The starting design was a nanobody directed at a helix-turn-helix domain-containing protein from Neisseriaceae.

Target sequence: MQLNDKVRALRKFHDFSQEEMAAKLGMSTYGYAKIERGIRRLDIPKLNEIAAIFEMDLVELLNFDVEKTMNLIHENKQSIIYHYQINKDSSQNTYIGASELEHEIEKLQLTIAHLNEKLTEKEQQIQQITAQKDREIALLQDLVHTLKQR

Starting nanobody: EVQLLESGGGLVQAGDSLRLSCAASGRTGFIFRNGWFRQAPGKEREFVAAISIVSDTTYYADSVKGRFTISRDNAKNTVYLQMNSLKPEDTAIYYCAASRSIGGLRYRDLDGYDYWGQGTQVTVSS

Predicted complex (target, then binder):
């Protein structure tokens, strides 16, 4: 995973807007957006500033595992849903407020969006491989046909 | 909001063991680090142990290393502190803490934690 993708994920996990990140870094929101898109190169001083916002040293930032963190967030959602269902069945709805469920829904929606992006990428890869293999098959068929024509 | 509730404190003799629990409730999906702190009478609150949920890294104060173990049950949103070979010097109110920060740099700093429990008393007699 590219460094710009890690920075974007860390921002989202900490619930910071791009505007908030830009303010913390003393730059324009547009300039910050270029960082997340991988357009603007980052020098070591800027990387250290970004790491400090997330209370990380540079090594922690570079080694950050976005997918493991997403999986941990997903696992926590199952526990919350289970407790809500049990309380509802007992007709004593004593816990798990609507706002906790709403935030779990938002996290699930982010996970679904990420998975859909990966699916699209895999589908495109399959289409590229299939097209290449079809071209190879067509070339081999033409060669066989040519060799059979004396 | 996140609420933290400690339990398991009590009066024990030197050499005994205790296990503290810290149950978390509320908006716990964004908690990525847990910690235990303690405050002895007349002293400042001090770091005891921390665990990073993302990296599975544990941290300990030198005074408790080898005797205390921090662990977490993610399914129950509960953090434990297993305290073995207790000494009278371990007598304190023990506080559970939680942080929304994924980063580990401020694991021993009081201001590195966003939520705190009310504390549970541990008393170790000689």
């Amino acid at each position: 995973m590219q460094l710009n993708d890690k920075v974007r994920a860390l921002r989202k996990f900490h619930d910071f807007s791009q505007e908030e990140m830009a303010a913390k870094l003393g730059m324009s929101t547009y300039g910050y957006a270029k960082i997340e898109r991988g357009i603007r190169r980052l020098d070591i001083p800027k990387l250290n500033e970004i790491a400090a916002i997330f209370e990380m040293d540079l090594v922690e930032l570079l080694n950050f595992d976005v997918e493991k963190t997403m999986n941990l967030i997903h696992e926590n959602k199952q526990s919350i849903i289970y407790h809500y269902q049990i309380n509802k069945d007992s007709s004593q709805n004593t816990y798990i407020g609507a706002s906790e469920l709403e935030h779990e829904i938002e996290k699930l929606q982010l996970t679904i969006a990420h998975l859909n992006e990966k699916l699209t990428e895999k589908e495109q890869q399959i289409q590229q491989i299939t097209a290449q293999k079809d071209r190879e098959i067509a070339l081999l068929q033409d060669l066989v046909h040519t060799l059979k024509q004396r | 909001e996140v609420q933290l509730l400690e339990s398991g404190g009590g009066l024990v003799q030197a050499g005994d063991s205790l296990r503290l629990s810290c149950a978390a409730s509320g908006r716990t999906g964004f908690i990525f680090r847990n910690g235990w702190f303690r405050q002895a009478p007349g002293k400042e609150r001090e770091f005891v142990a921390a665990i990073s949920i993302v990296s599975d890294t544990t941290y300990y104060a030198d005074s408790v290393k080898g005797r205390f173990t921090i662990s977490r049950d993610n399914a129950k949103n509960t953090v434990y502190l297993q305290m073995n070979s207790l000494k009278p010097e371990d007598t304190a109110i023990y506080y559970c803490a939680a942080s929304r920060s994924i980063g580990g740099l401020r694991y021993r700093d009081l201001d590195g934690y966003d939520y705190w429990g009310q504390g549970t008393q541990v008393t170790v007699s000689s």

Numbering runs sequentially along each chain, not by an antibody scheme. All structures and changes in binding were computed, and none was confirmed by measurement.

The nanobody's CDR3 loop lay along target Glu55 and Met56 and reached across to Phe13 and His14. CDR2 sat against target Lys68 and Leu72, while CDR1 touched target Thr69, Ile73 and, farther along the chain, Glu100, His103 and Lys107. Each variant was compared with its parent, the best design up to that point.

## Variant 1

Arginine 27 was changed to serine and glycine 103 to isoleucine. Arg27, in CDR1, lay against target Glu100 and hydrogen-bonded to His103; Gly103, in CDR3, grazed target Phe54, Glu55, Met56 and Glu60. Carrying these changes, the binder was predicted to bind less well, and the parent was kept. No reliable pose emerged. Lost arginine contacts or crowding by isoleucine could have been responsible.

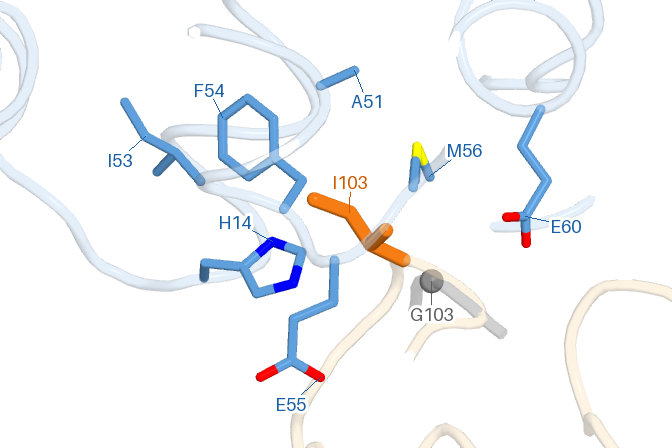
Glycine 103 to isoleucine, overlaid on the parent's pose near target Phe54, Glu55 and Met56, with the old residue gray, the new orange and the target blue. Only one of the repeated predictions is pictured each time, with dashes for its possible hydrogen bonds; only those that persist from model to model count as bonds in the text.

## Variant 2

Isoleucine 102 became arginine and glycine 103 became methionine. Ile102 nestled among target Leu10, Phe13, His14, Met56 and Phe64, its backbone hydrogen-bonded to His14. Benchmarked against the parent, the variant ranked lower for predicted binding and was dropped. Its placement was uncertain; a charge probably suited this largely hydrophobic pocket poorly, though methionine may have contributed.

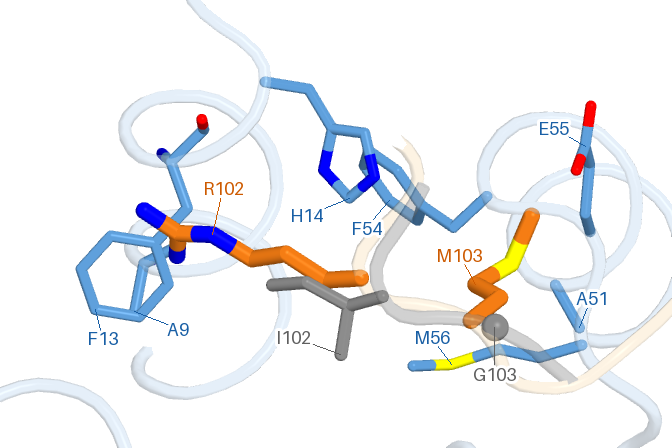
Isoleucine 102 to arginine and glycine 103 to methionine, overlaid near target Phe13, His14 and Met56.

## Variant 3

Serine 101, which hydrogen-bonded to target Glu55, and glycine 103 were both changed to arginine. With these changes, the binder was expected to grip less well, so the parent stayed. It found no dependable pose. Despite the nearby acidic residue, there may have been too little room for two long side chains.

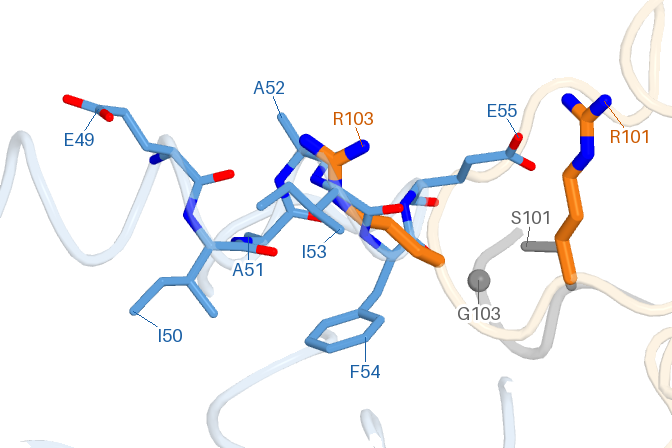
Serine 101 and glycine 103 to arginine, overlaid near target Ile53, Phe54 and Glu55.

## Variant 4

Valine 54 was changed to isoleucine and arginine 106 to asparagine. The backbone of Val54, in CDR2, hydrogen-bonded to target Lys68, and Arg106, in CDR3, formed a salt bridge with target Glu55. Versus the parent, this was the weaker predicted binder and was set aside. The pose was unresolved. Neutral asparagine cannot form a salt bridge, a plausible cost, although isoleucine's extra bulk was not tested separately.

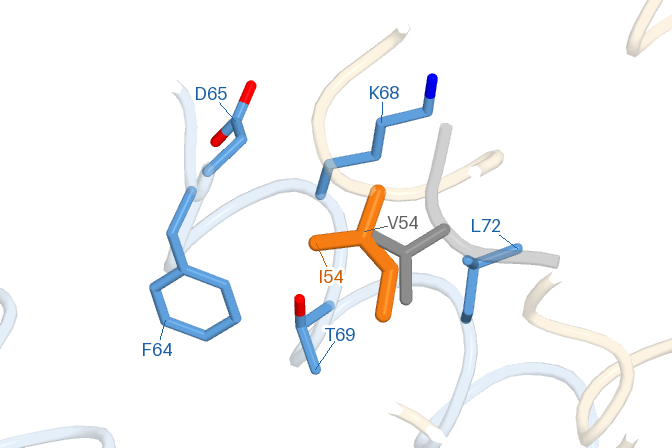
Valine 54 to isoleucine beside target Phe64, Lys68, Thr69 and Leu72.

## Variant 5

Glycine 29 became serine and serine 101 became tyrosine. Gly29, in CDR1, skimmed target Ile73, Glu104 and Lys107, while Ser101 had its hydrogen bond to target Glu55. Computed affinity improved, and the variant became the parent.

Ser29 met target Lys77, and Tyr101 packed against target His14, Phe16, Phe54 and Glu55. Binder Arg100 gained a hydrogen bond to the backbone of target His14, while Ile102 lost touch with target Leu10. The tyrosine ring probably complemented its aromatic surroundings, though serine may have shared the credit.

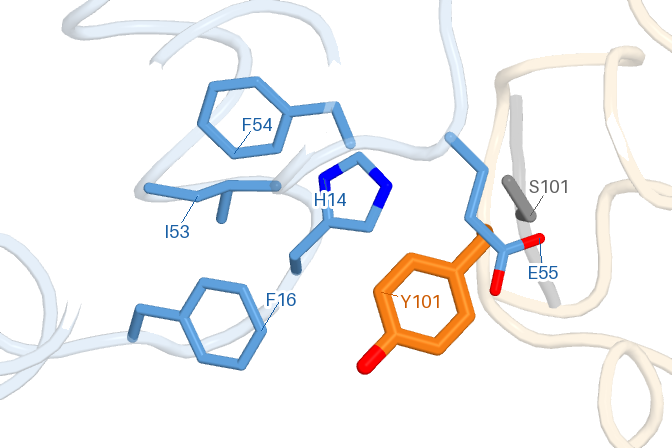
Serine 101 to tyrosine among target His14, Phe16, Phe54 and Glu55.

## Variant 6

Glycine 103 was changed to leucine and arginine 106 to tyrosine. Gly103 now made a backbone-to-backbone hydrogen bond with target Phe54, and Arg106 still paired with target Glu55. The predicted effect on binding was strongly negative, and both changes were discarded. No convincing pose was found, perhaps because the variant both crowded a close backbone approach and removed a salt bridge.

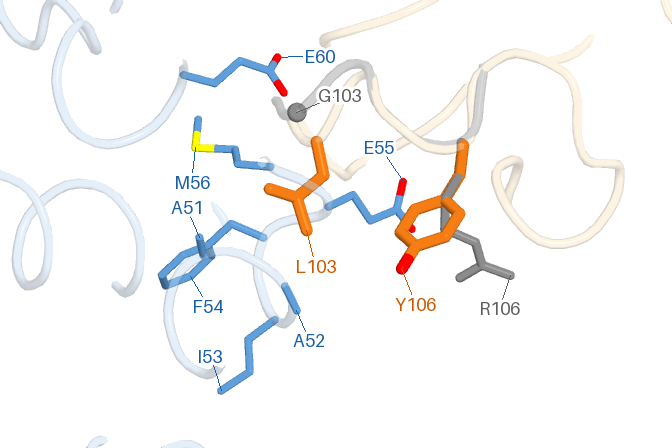
Glycine 103 to leucine and arginine 106 to tyrosine, overlaid near target Phe54, Glu55 and Met56.

## Variant 7

Glycine 103, bonded to target Phe54, and glycine 112, a CDR3 residue that brushed target Glu55, both became arginine. Carrying them, the binder was severely impaired in modelled binding, and the parent stood. It could not be placed reliably. Glycine allows close approaches and backbone angles that other residues resist, so either change may have distorted the loop.

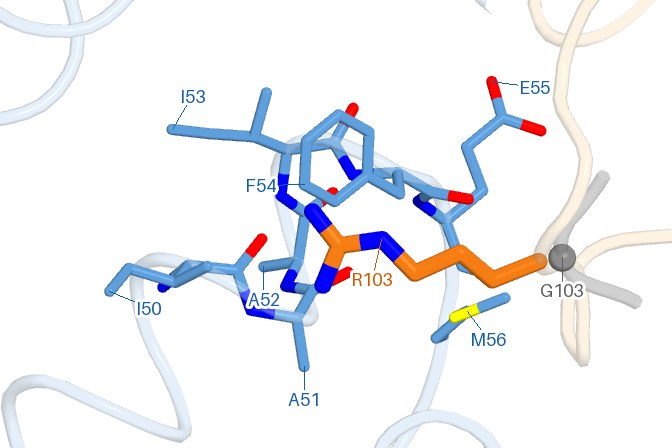
Glycine 103 to arginine, overlaid near target Ile53, Phe54 and Glu55.

## Variant 8

Serine 55, a CDR2 residue in slight contact with target Lys68, was changed to glutamate, and glycine 103 to proline. Against the parent, the variant ranked far lower for predicted binding and was abandoned. Its pose was undetermined. Proline restricts the backbone and lacks an amide hydrogen, so it may have disrupted the pairing with target Phe54; glutamate's part was unclear.

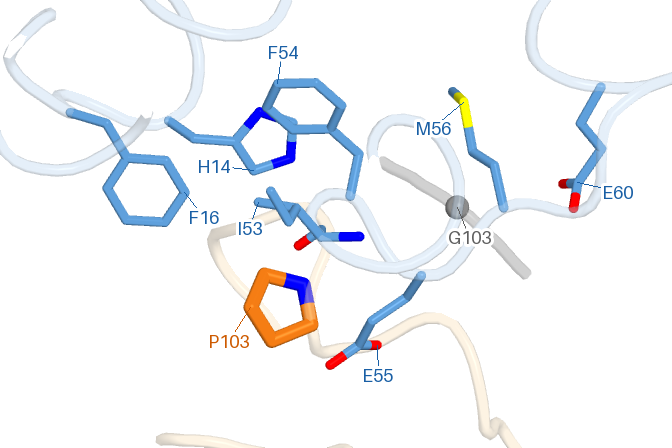
Glycine 103 to proline, overlaid near target Phe54, Glu55 and Met56.

## Variant 9

Isoleucine 102 became arginine and leucine 105 became alanine. Ile102 occupied its hydrophobic pocket, while Leu105, also in CDR3, rested on target Glu55, Met56 and Asp57 and bonded backbone to backbone with Glu55. With these changes, the expected grip was much poorer, and the parent was retained. No clear pose remained, plausibly because nonpolar packing was sacrificed at both positions.

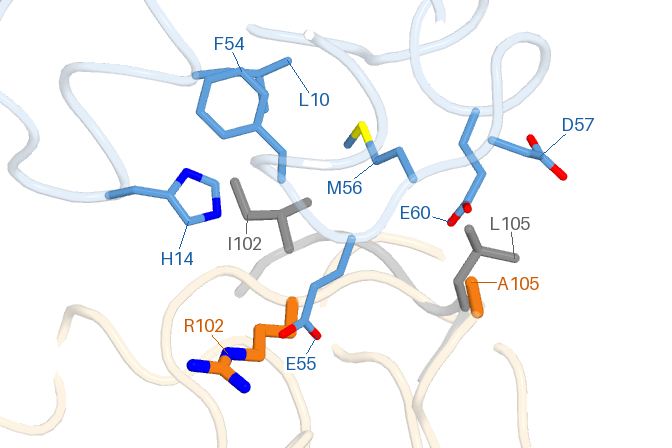
Isoleucine 102 to arginine and leucine 105 to alanine, overlaid near target His14, Glu55 and Met56.

## Variant 10

Phenylalanine 30 was changed to glycine and tyrosine 101 to glutamate. Phe30, in CDR1, now lay on target Phe13 and Ile73, and Tyr101 covered the patch around target Phe16 and Phe54. Versus the parent, the variant was predicted to be weaker and was not kept.

The pose shifted. Gly30 only grazed target Asn76, and Glu101 held no lasting contact. Binder Ser29 gained contacts with target Glu75 and Asn76, but Arg33 lost its salt bridge to target Glu55, and Arg100 and Ile102 their hydrogen bonds to target His14. Losing both rings, and adding negative charge near Glu55, probably outweighed the gains.

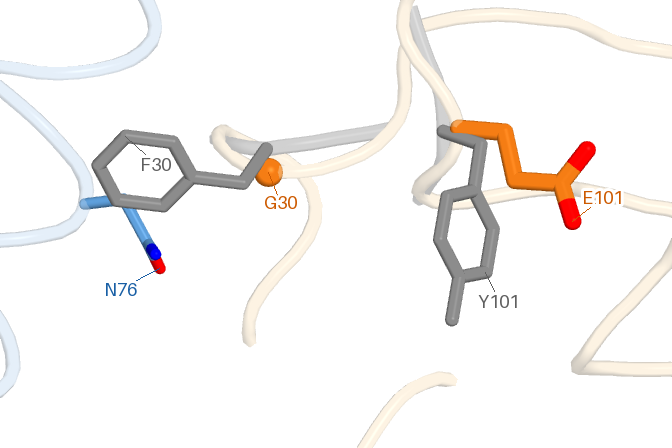
Phenylalanine 30 to glycine and tyrosine 101 to glutamate, with the parent overlaid on the new pose and target Asn76 drawn.

## Variant 11

Arginine 27 became histidine and serine 55 became leucine. Arg27 by now had no stable target contact, and Ser55 just reached target Lys68. Computed affinity rose, and both changes were carried forward.

His27 likewise made no steady contact, but Leu55 packed against target Glu60. Binder Val54 gained packing on target Phe64, and the Ser29 backbone bonded to target Asn76. Closer CDR2 packing was a plausible explanation, although leucine was not tested alone.

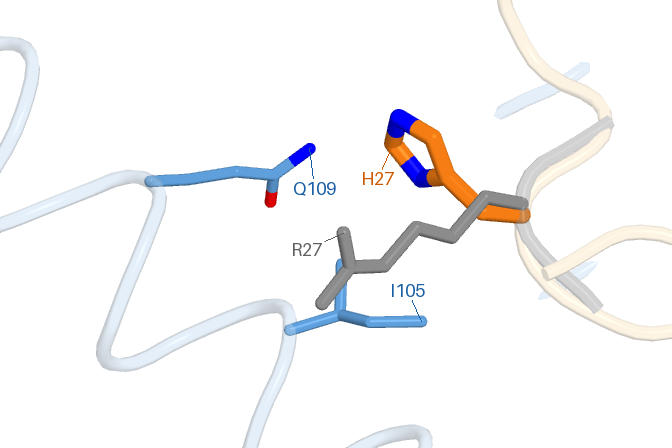
Arginine 27 to histidine near target Ile105 and Gln109, with the parent overlaid on the new pose.

## Variant 12

Isoleucine 102 was changed to valine and leucine 105 to arginine. Ile102 contacted target Phe13, His14, Met56 and Phe64; Leu105 lay over target Glu55, Met56 and Asp57. The modelled effect on binding was sharply negative, leaving the parent in place. No trustworthy pose resulted. Valine may have underfilled the pocket, or arginine may have fitted poorly against target Met56.

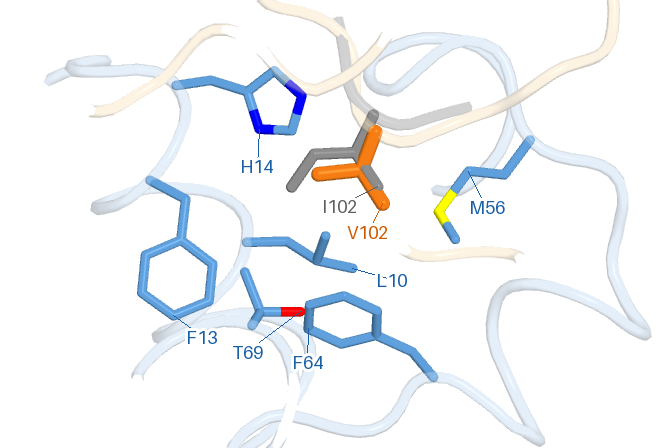
Isoleucine 102 to valine among target Phe13, His14, Met56 and Phe64.

## Variant 13

Valine 54 became alanine and aspartate 56 became tryptophan, both in CDR2. Val54 packed on target Phe64 and Thr69, its backbone bonded to Lys68. Asp56, initially salt-bridged to that lysine, now scarcely touched it. Carrying these changes, the binder was greatly improved in predicted binding and became the parent.

The pose shifted, with Trp56 lying against target Lys68 and Ala54 lightly touching target Phe64, Thr69 and Leu72. Binder Phe30 gained target Leu72 and Asn76, and Phe32 gained target Phe13. Binder Ser29 lost its bond to target Asn76, and Ile102 its packing on target Met56. Tryptophan's broad ring can cover lysine's hydrocarbon stem, and the smaller alanine may have let the loops reseat.

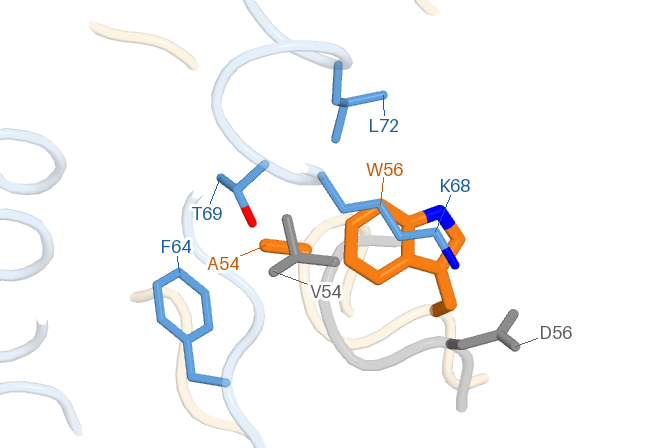
Valine 54 to alanine and aspartate 56 to tryptophan beside target Phe64, Lys68, Thr69 and Leu72.

## Variant 14

Phenylalanine 32 was changed to tyrosine and arginine 100 to lysine. Phe32, in CDR1, packed on target Phe13 and Ile73, while Arg100, in CDR3, now only brushed target His14. Benchmarked against the parent, the variant ranked higher for predicted binding and replaced it.

Tyr32 still packed on target Phe13 and added a hydrogen bond to its backbone, whereas Lys100 merely skimmed target His14 and Phe16. The added hydroxyl seemed the likelier source of the gain.

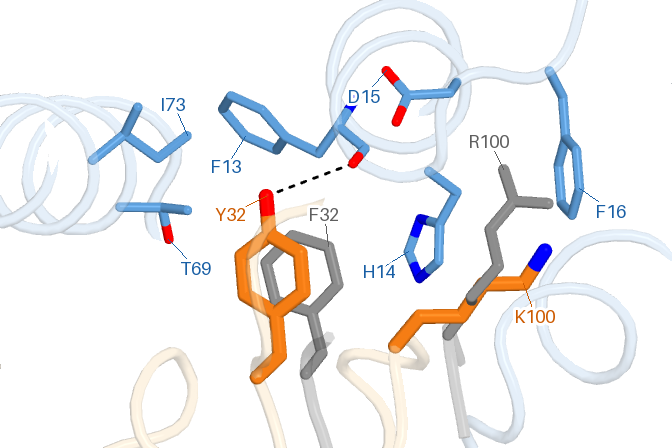
Phenylalanine 32 to tyrosine and arginine 100 to lysine near target Phe13, His14 and Phe16.

## Variant 15

Arginine 33 became lysine and tyrosine 101 became glutamine. Arg33, in CDR1, formed a salt bridge with target Glu55, and Tyr101 packed on target His14, Phe16, Phe54 and Glu55. With these changes, the binder was expected to grip far less well, and the parent was kept.

Lys33 preserved the salt bridge. Gln101 hydrogen-bonded to target His14 and touched Phe54 and Glu55, but not Phe16. Binder Ile102 regained target Met56, while Ser29 lost a bond to target Asp15, and Phe30 and framework Asn74 lost contacts with target Asn76. A hydrogen bond probably could not replace aromatic packing, though lysine may also have contributed.

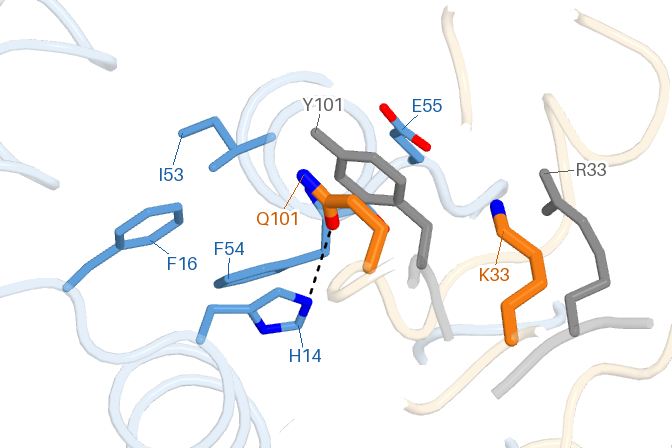
Arginine 33 to lysine and tyrosine 101 to glutamine near target His14, Phe16, Phe54 and Glu55.

## The final design

Variant 14 was the best overall, with a confidently modelled interface and far better predicted binding than the start. It carried His27, Ser29, Tyr32, Ala54, Leu55, Trp56, Lys100 and Tyr101.

Final nanobody: EVQLLESGGGLVQAGDSLRLSCAASGHTSFIYRNGWFRQAPGKEREFVAAISIALWTTYYADSVKGRFTISRDNAKNTVYLQMNSLKPEDTAIYYCAASKYIGGLRYRDLDGYDYWGQGTQVTVSS

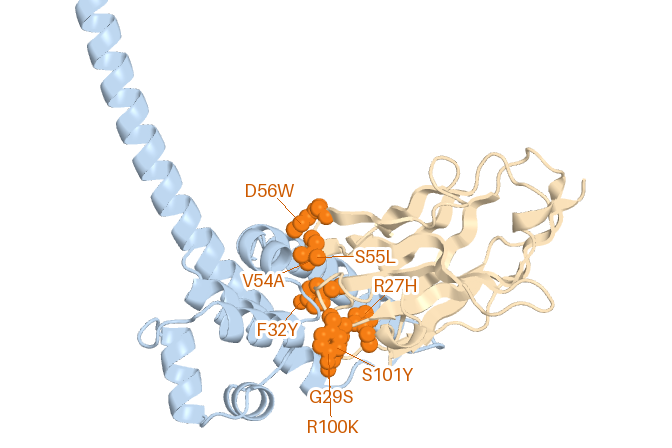
The final complex, with the target pale blue, the binder pale orange and the changed side chains as orange spheres.

Because changes came in pairs, preferences at single positions remained inferences. The predictions favored a CDR3 with an aromatic ring at 101 against target His14, Phe16 and Phe54, isoleucine at 102 against target Phe13 and Phe64, and leucine at 105 over target Met56. Binder Gly103, Gly104 and Leu105 paired with the backbone of target Phe54 and Glu55, and Arg33 and Arg106 supplied positive charge for Glu55.

Around this core, the predictions favored rings in CDR1: Phe30 on target Leu72 and Ile73, and Tyr32 bonded to target Phe13. In CDR2 they favored a small residue at 54, leucine at 55 against target Glu60 and tryptophan at 56 over target Lys68. They argued against adding a side chain at binder position 103, shrinking or charging 102 and 105, removing the charge at 106, or giving up the rings at 30 and 101.